# Side-chain changes in a minibinder against a Fido domain-containing protein

The target was a Fido domain-containing protein from the Microgenomates group.

Target sequence: MTNYVTLDLEQVIYIHERIIEAAGGVQGVRDYTMLHSALERCKATFGGEDLYPSSLHKAAALLHSLVMNHAFLDGNKRTAYAVMVRFLNANGLKVTASQSEIVTMCVNVDNEGWKVREILMWLKQRNFHSGSAILKTSRGV

Starting binder sequence: MKRRLRIIYFPPPPNDPERKRRRAERVRELLAKTTDPDARFILALALEQIEDPNGADIVVEEYEE

Co-folded model of the target and the binder:
Amino acid sequence: MTNYVTLDLEQVIYIHERIIEAAGGVQGVRDYTMLHSALERCKATFGGEDLYPSSLHKAAALLHSLVMNHAFLDGNKRTAYAVMVRFLNANGLKVTASQSEIVTMCVNVDNEGWKVREILMWLKQRNFHSGSAILKTSRGV
Amino acid sequence: MKRRLRIIYFPPPPNDPERKRRRAERVRELLAKTTDPDARFILALALEQIEDPNGADIVVEEYEE
């Protein structure tokens, strides 16, 4: 079992509220069961082993589930990305991407059938560790 | 030629609540002038980074794409 920090339901709902407040849309949770299910997926095990063995892999699973479960009334893609970023930060990782890269990735998950594997590859190209960041590496090495 | 926003990350600064407040205020000023929903989302992510105890120090930068 890998040591990692997870987000609780209250933290995720708070993030959603702030994202909607800034970016627009309707506030609210449509389905608390689907929200809880999305947050639990990244913890999944098979045969006593993590199904998503690294923090980066878990972050990809978390994003995918939040996009696909549609637990919020509005802003599911945007909330999913913000939650993923908070999860990575809590686990010592950062992600950096341009506006168009973020929008395209989230649309690919929702509309083009991207799975956890594709999201993980996207993250592998754009992440860095908090303690080793320098100005140039923080611009999306 | 299209103007976009991105977040530039800096090494974590010393804990400075006033610096965090000033950064957040500048982001909110940009939000007040920003109508594009995707740009507003980037500004929301910047606010999340500032609020995050594990977040990096940041600046929001306009760029052409």
């Amino acid at each position: 079992m890998t040591n990692y920090v997870t987000l609780d339901l209250e933290q995720v709902i708070y993030i959603h509220e702030r994202i909607i407040e800034a970016a627009g849309g309707v506030q609210g949770v449509r389905d608390y069961t689907m929200l809880h299910s999305a947050l639990e997926r990244c913890k999944a095990t098979f045969g006593g082993e993590d199904l998503y063995p690294s923090s980066l892999h878990k972050a990809a699973a978390l994003l995918h589930s939040l996009v696909m479960n549609h637990a919020f009334l509005d802003g599911n893609k945007r909330t999913a990305y913000a939650v993923m970023v908070r999860f990575l930060n809590a686990n010592g990782l950062k992600v950096t991407a341009s506006q168009s890269e973020i929008v395209t990735m989230c649309v690919n998950v929702d509309n083009e059938g991207w799975k956890v594997r594709e999201i993980l590859m996207w993250l592998k190209q754009r992440n860095f560790h908090s303690g080793s960041a320098i100005l140039k590496t923080s611009r999306g090495v | 030629m299209k103007r976009r926003l991105r977040i530039i990350y800096f090494p974590p600064p010393p804990n400075d609540p006033e610096r965090k407040r000033r950064r957040a205020e500048r982001v909110r000023e940009l939000l007040a002038k920003t109508t594009d929903p995707d740009a507003r989302f980037i500004l929301a992510l910047a606010l999340e980074q500032i609020e995050d105890p594990n977040g990096a120090d940041i600046v929001v930068e306009e760029y052409e794409e």

All structures and outcomes described here were predicted by computation, and none was measured.

## The binder's strands and connecting loop

For binding to the target, Ala56Pro/Val59Glu was predicted to be beneficial, and it became the running best. In a binder loop, Pro56 kept alanine's contact with target Lys94 and also reached Asn89, while position 59 stayed clear of the target. Binder Leu45 gained target Val85, although binder Asp52 and Asn54 lost their hold on Asn89. Proline may have stiffened the loop, but neither change was tested alone.

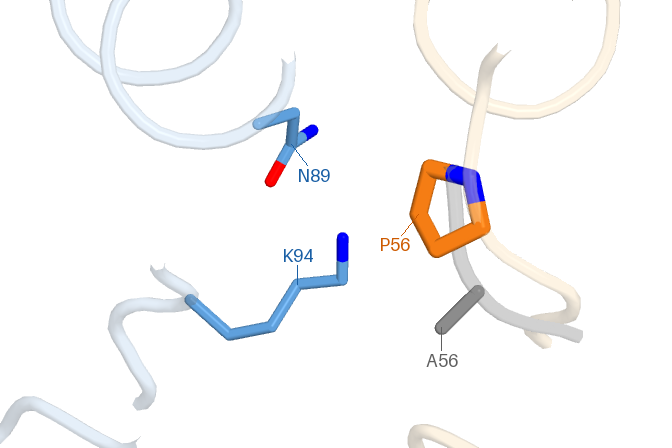
Ala56Pro beside target Asn89 and Lys94, with the old side chain in gray, the new one in orange and target residues in blue. In every panel, a dashed line is a polar contact in that particular model; the text goes by what most predictions agree on, which may be fewer bonds.

The sequence containing Leu5His/Tyr9Lys was predicted to bind far more loosely, and could not be reliably placed on the target. In the binder's first strand, the Leu5 backbone had hydrogen-bonded to target Gln99. Tyr9 had lain against target Lys94 and Phe128 and bonded to the Val95 backbone, a role that a flexible, charged lysine would probably fill poorly.

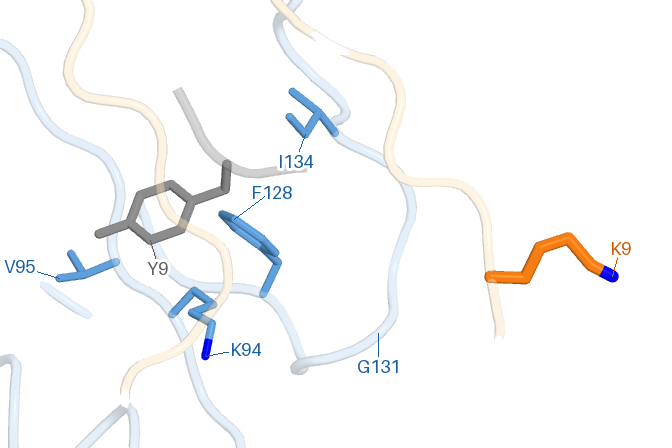
Tyr9Lys, laid onto the earlier design's pose, near target Lys94, Val95 and Phe128.

With Leu47Lys/Glu65Ile, the binder likely ranked far below the running best. Isoleucine could not keep the hydrogen bond from the terminal Glu65 to target Ser100. Position 47 had no lasting target contact in either form, so any harm from lysine was presumably indirect, perhaps through the binder's own packing.

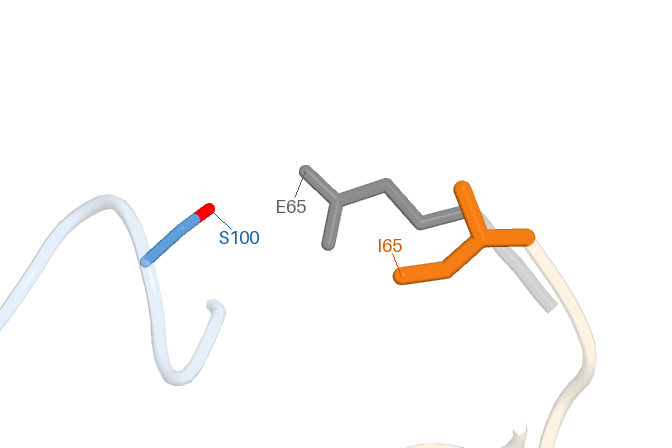
Glu65Ile near target Ser100.

## The helical face

The Gln49Ile mutant was predicted to bind more strongly than the running best and replaced it. In the binder's second helix, isoleucine gave up glutamine's hydrogen bond to target Asn89 but stayed against Val85. Contacts from binder Asp38 to target Gln99 and from binder Pro56 to target Lys94 also lapsed. This single change suggested that a nonpolar partner for Val85 was worth more than the hydrogen bond.

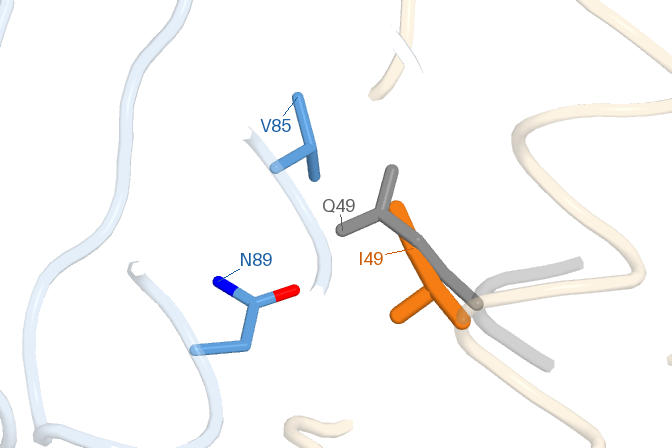
Gln49Ile beside target Val85 and Asn89.

Arg4Lys/Ala44Met was detrimental to predicted binding. Lys4 met target Gln99 as arginine had. In the second helix, Met44 extended alanine's contact with target Ile19 to Arg18 and Ala22, while binder Leu31 lost Ala22. The larger side chain may have crowded the neighbouring helices despite touching more of the target.

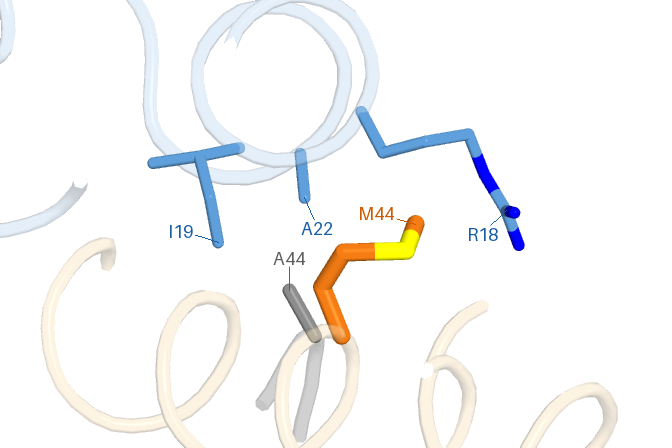
Ala44Met against target Arg18, Ile19 and Ala22.

## Contacts around target Lys94, Arg86 and Gln99

The sequence carrying Tyr9Ala/Phe10Lys was expected to bind much more loosely, and its position on the target was uncertain. Alanine removed the ring that had rested on target Lys94 and Phe128, while Phe10 had only grazed Lys94. This second setback involving Tyr9 pointed to its ring, though a partner change again obscured the cause.

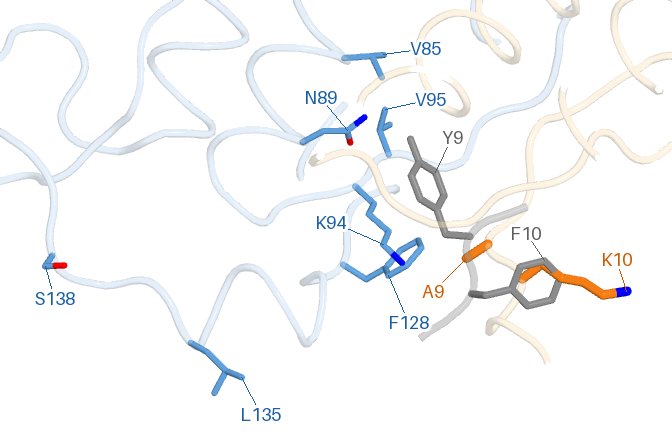
Tyr9Ala/Phe10Lys near target Lys94, Val95 and Phe128.

Ile7Gln/Asp52Glu probably placed the binder far below the running best, with no dependable model of the complex. Binder Asp52 had packed against target Arg86 and formed a salt bridge with it, whereas Ile7 had only brushed target Thr96. Glutamate's extra length might have upset the loop, or glutamine might have weakened the first strand.

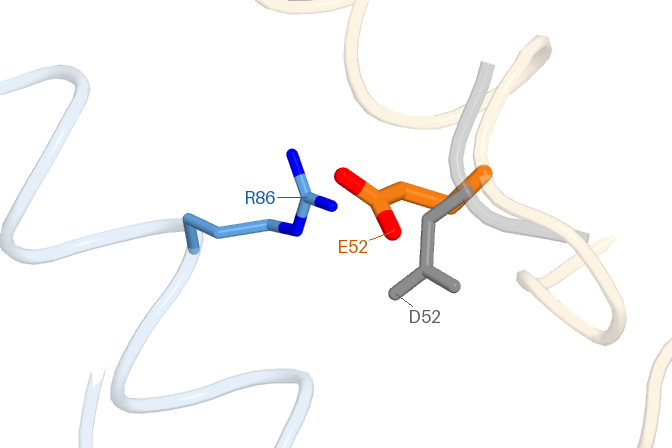
Asp52Glu, laid onto the earlier design's pose, beside target Arg86.

The Asp36Gln/Ile42Glu mutant was predicted to bind far less strongly, and it too lacked a trustworthy binding position. Binder Ile42 had packed against target Gln99, which Asp36 scarcely reached. Burying a charge at position 42 could be costly, as could losing an aspartate well placed to cap the start of the second helix.

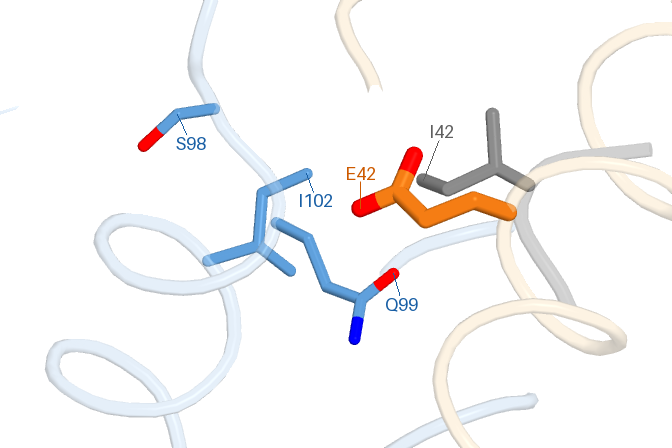
Asp36Gln/Ile42Glu at position 42, near target Ser98, Gln99 and Ile102.

## The rim near target Ala22 and the loop after the first strand

In terms of predicted binding, Leu31Phe/Glu61Asp was neutral and was not retained. Phe31, in the binder's first helix, rested on target Ala22 as leucine had, and position 61 stayed off the target. The small alanine apparently offered the larger ring little extra surface.

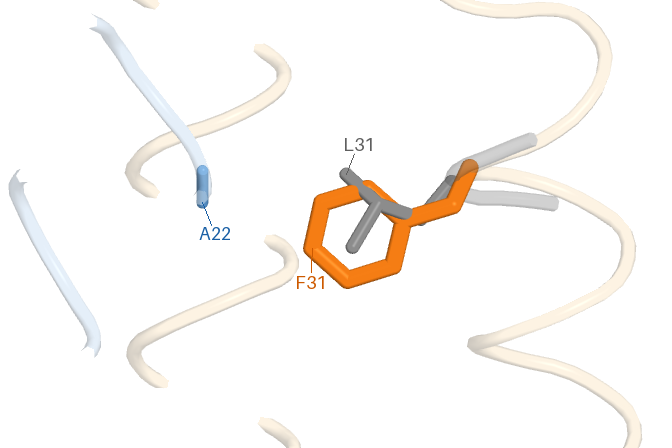
Leu31Phe beside target Ala22.

The sequence containing Asp36Glu/Arg40Trp was modelled as binding far more loosely. Binder Arg40 had lain on target Ala22 and hydrogen-bonded to its backbone, whereas tryptophan lost that bond and settled on Ala23. Glu36 made no lasting target contact, and binder Phe41 lost target Ile19. Binder Asp38 and Pro56 regained their earlier contacts, evidently without compensating. Either the missing arginine or the repeated removal of Asp36 could have been responsible.

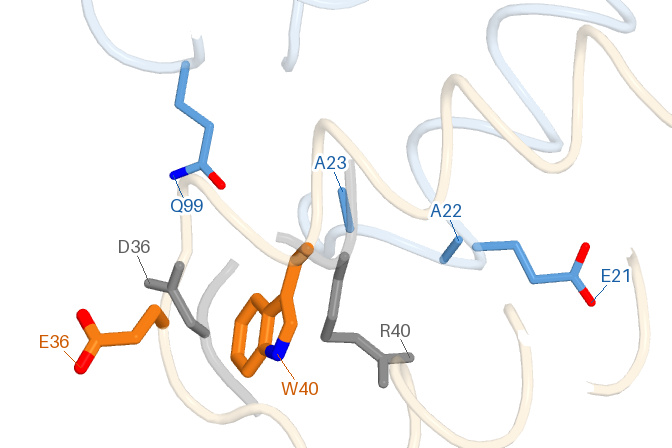
Arg40Trp/Asp36Glu near target Ala22, Ala23 and Gln99.

With Pro11Asp, the binder likely ranked alongside the running best, which was kept. Neither residue held a consistent target contact from this loop position, which may explain why the added charge was tolerated.

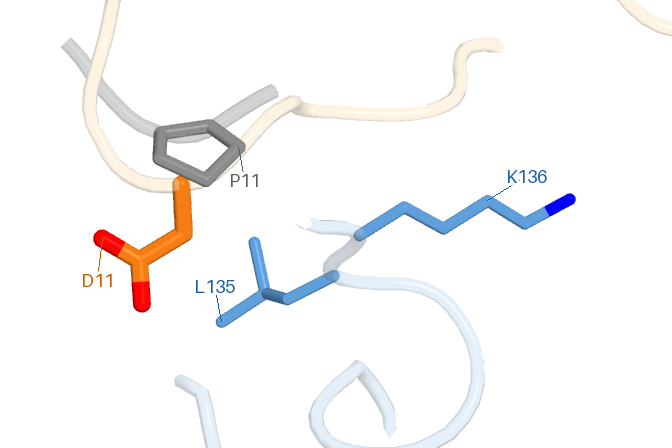
Pro11Asp near target Leu135 and Lys136.

## The surface around target Ile15 and Arg18

The Ile8Leu/Glu48Met mutant was predicted to bind about as strongly as the running best and was set aside. Binder Glu48 had touched target Ile15 and formed salt bridges with Arg18 and Arg86. Methionine exchanged these bridges for packing across Ile15, Ala82, Val85 and Arg86, and binder Glu51 also lost its bridge to Arg18. Leu8 dropped a marginal contact with target Lys136. Nonpolar gains may have roughly balanced the electrostatic losses.

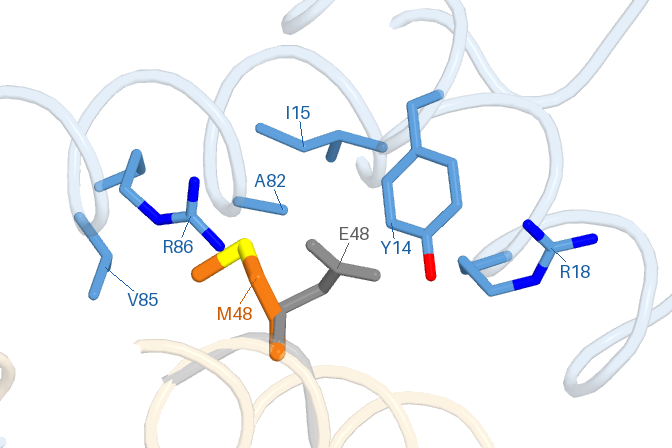
Glu48Met among target Ile15, Arg18, Ala82, Val85 and Arg86.

Pro12Met/Glu48Leu was beneficial to predicted binding and became the running best. Leu48 packed against target Tyr14, Ile15, Arg18 and Ile19, with a backbone hydrogen bond to Arg86. Met12 lost proline's faint contact with target Ser130. The salt bridges of Glu48 and Glu51 disappeared, as did the packing of binder Leu31 on target Ala22 and of binder Asp52 on Arg86. Branched leucine may have fitted this surface better than methionine, although a contribution from Met12 could not be excluded.

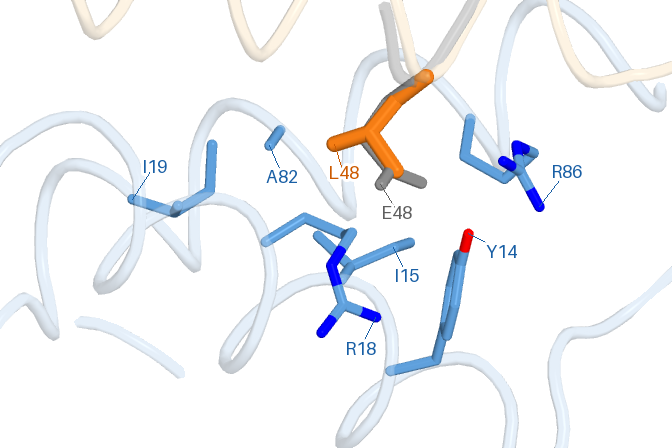
Glu48Leu among target Tyr14, Ile15, Arg18, Ile19 and Arg86.

## The flanks of the helical face

The sequence containing Phe10Ile was predicted to bind with essentially unchanged tightness and was not adopted. Position 10 lost a backbone hydrogen bond to target Lys94, while binder Tyr9 gained a hydrogen bond to target Asn89. The ring at position 10 thus seemed dispensable, which strengthened the case for Tyr9 in the earlier Tyr9Ala/Phe10Lys result.

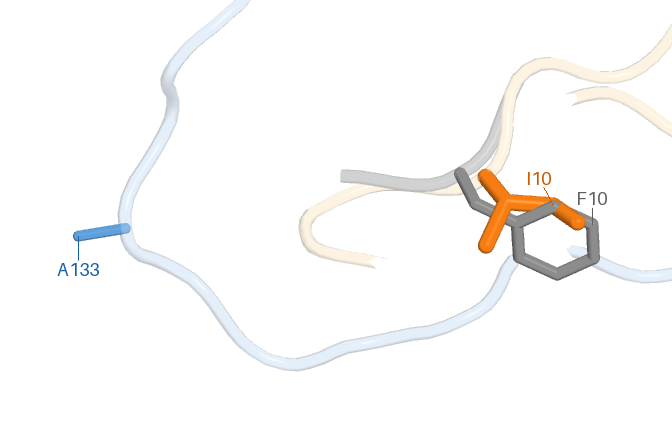
Phe10Ile near target Ala133.

With Pro37Glu/Glu51Ile, the binder likely ranked level with the running best, which stayed in place. Position 37 remained at the fringe of target Ala23 and Arg78. Ile51 replaced a hydrogen bond to target Tyr14 with packing on the same residue, and binder Asp52 formed a salt bridge with target Arg86. Tyr14 appeared to accept either kind of partner.

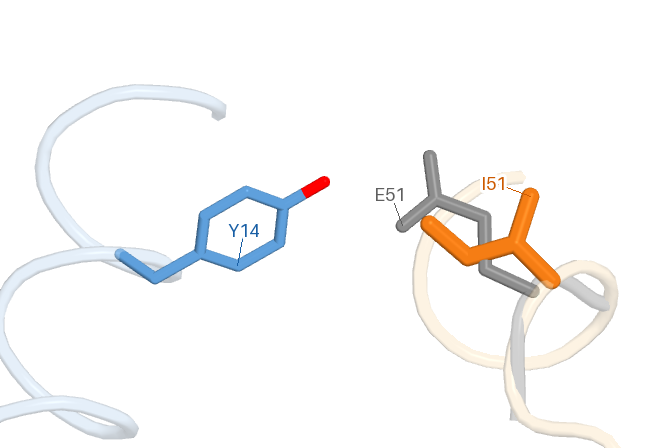
Glu51Ile beside target Tyr14.

The Ile42Asn mutant was predicted to bind less strongly than the running best. Asparagine still touched target Gln99, so the contacts alone did not explain the decline. Together with the earlier glutamate mutant, this single change suggested that position 42 preferred a hydrophobic side chain.

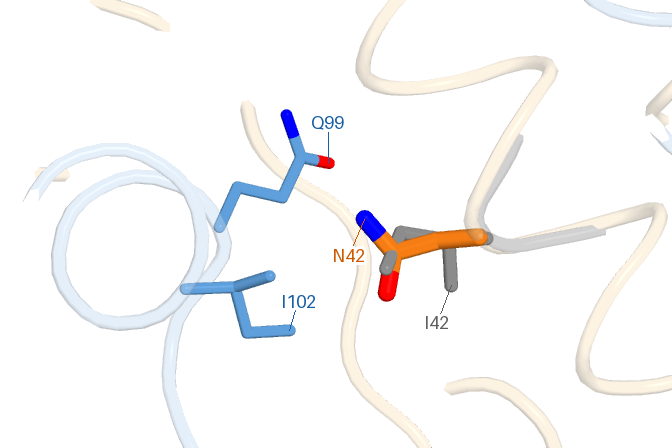
Ile42Asn near target Gln99 and Ile102.

As far as predicted binding went, Arg4Gly/Ala39Thr was neutral and was not carried forward. Glycine gave up most of arginine's contact with target Gln99, while Thr39 turned a slight contact into a hydrogen bond with that residue. Binder Leu5 and Asp38 also gained interactions with Gln99, and binder Pro11 reached target Ile134. These gains may have offset the loss.

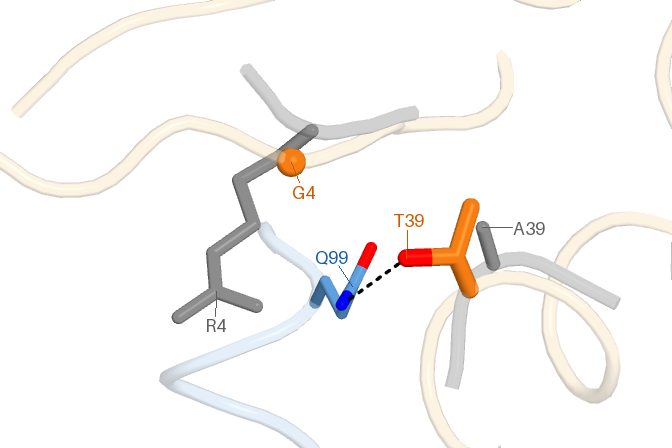
Arg4Gly/Ala39Thr around target Gln99.

The sequence containing Lys33Arg was expected to bind about as tightly as the running best, which was retained. This change in the first helix preserved the charge at a position off the interface. Binder Tyr63 lost its packing on target Ser98, with no evident cost.

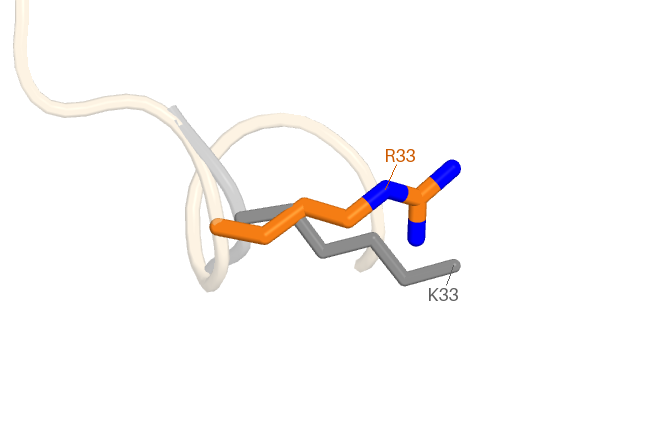
Lys33Arg, with no target residue close enough to be drawn.

## What the target asked of a binder

The best design overall carried Pro12Met/Glu48Leu/Gln49Ile/Ala56Pro/Val59Glu. It was predicted to bind far better than the starting sequence, with a confidently modelled interface.

Final binder sequence: MKRRLRIIYFPMPPNDPERKRRRAERVRELLAKTTDPDARFILALALLIIEDPNGPDIEVEEYEE

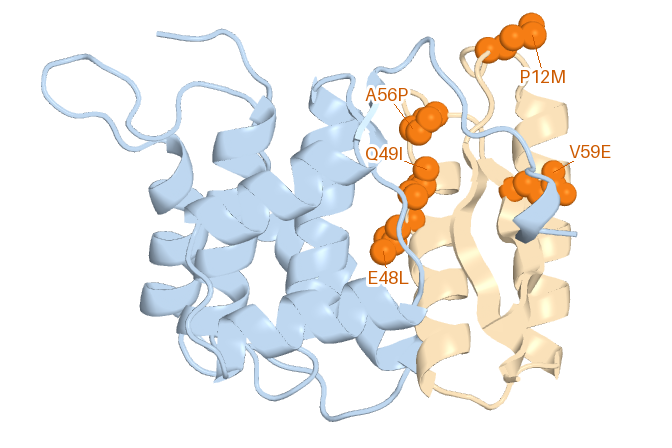
The whole final complex, with the target in pale blue, the binder in pale orange and side chains that differ from the start as orange spheres.

The predictions favored a hydrophobic face on the binder's second helix. Phe41 and Leu45, never varied, covered target Ile19, Arg78, Tyr81, Ala82 and Val85. Single changes supported isoleucine at position 49 against target Val85 and at position 42 against Gln99. Paired changes pointed to leucine at position 48, beside target Ile15 and Ile19, and proline at position 56, beside Asn89.

Around this face, the favored designs kept the binder's Tyr9 ring against target Lys94 and Phe128, together with backbone hydrogen bonds along the first strand. They also kept polar links from binder Asp38 to target Arg78, binder Arg40 to the target Ala22 backbone, and binder Glu65 to target Ser100. Binder positions 10, 11, 31, 33, 37 and 51 tolerated the changes tried.

The predictions argued most directly against a polar residue at binder position 42. With less certainty, because these changes came in pairs, they also disfavored replacing Tyr9, Asp36, Arg40 or Glu65, enlarging Ala44, lengthening Asp52, and placing polar or charged side chains at positions 7 and 47.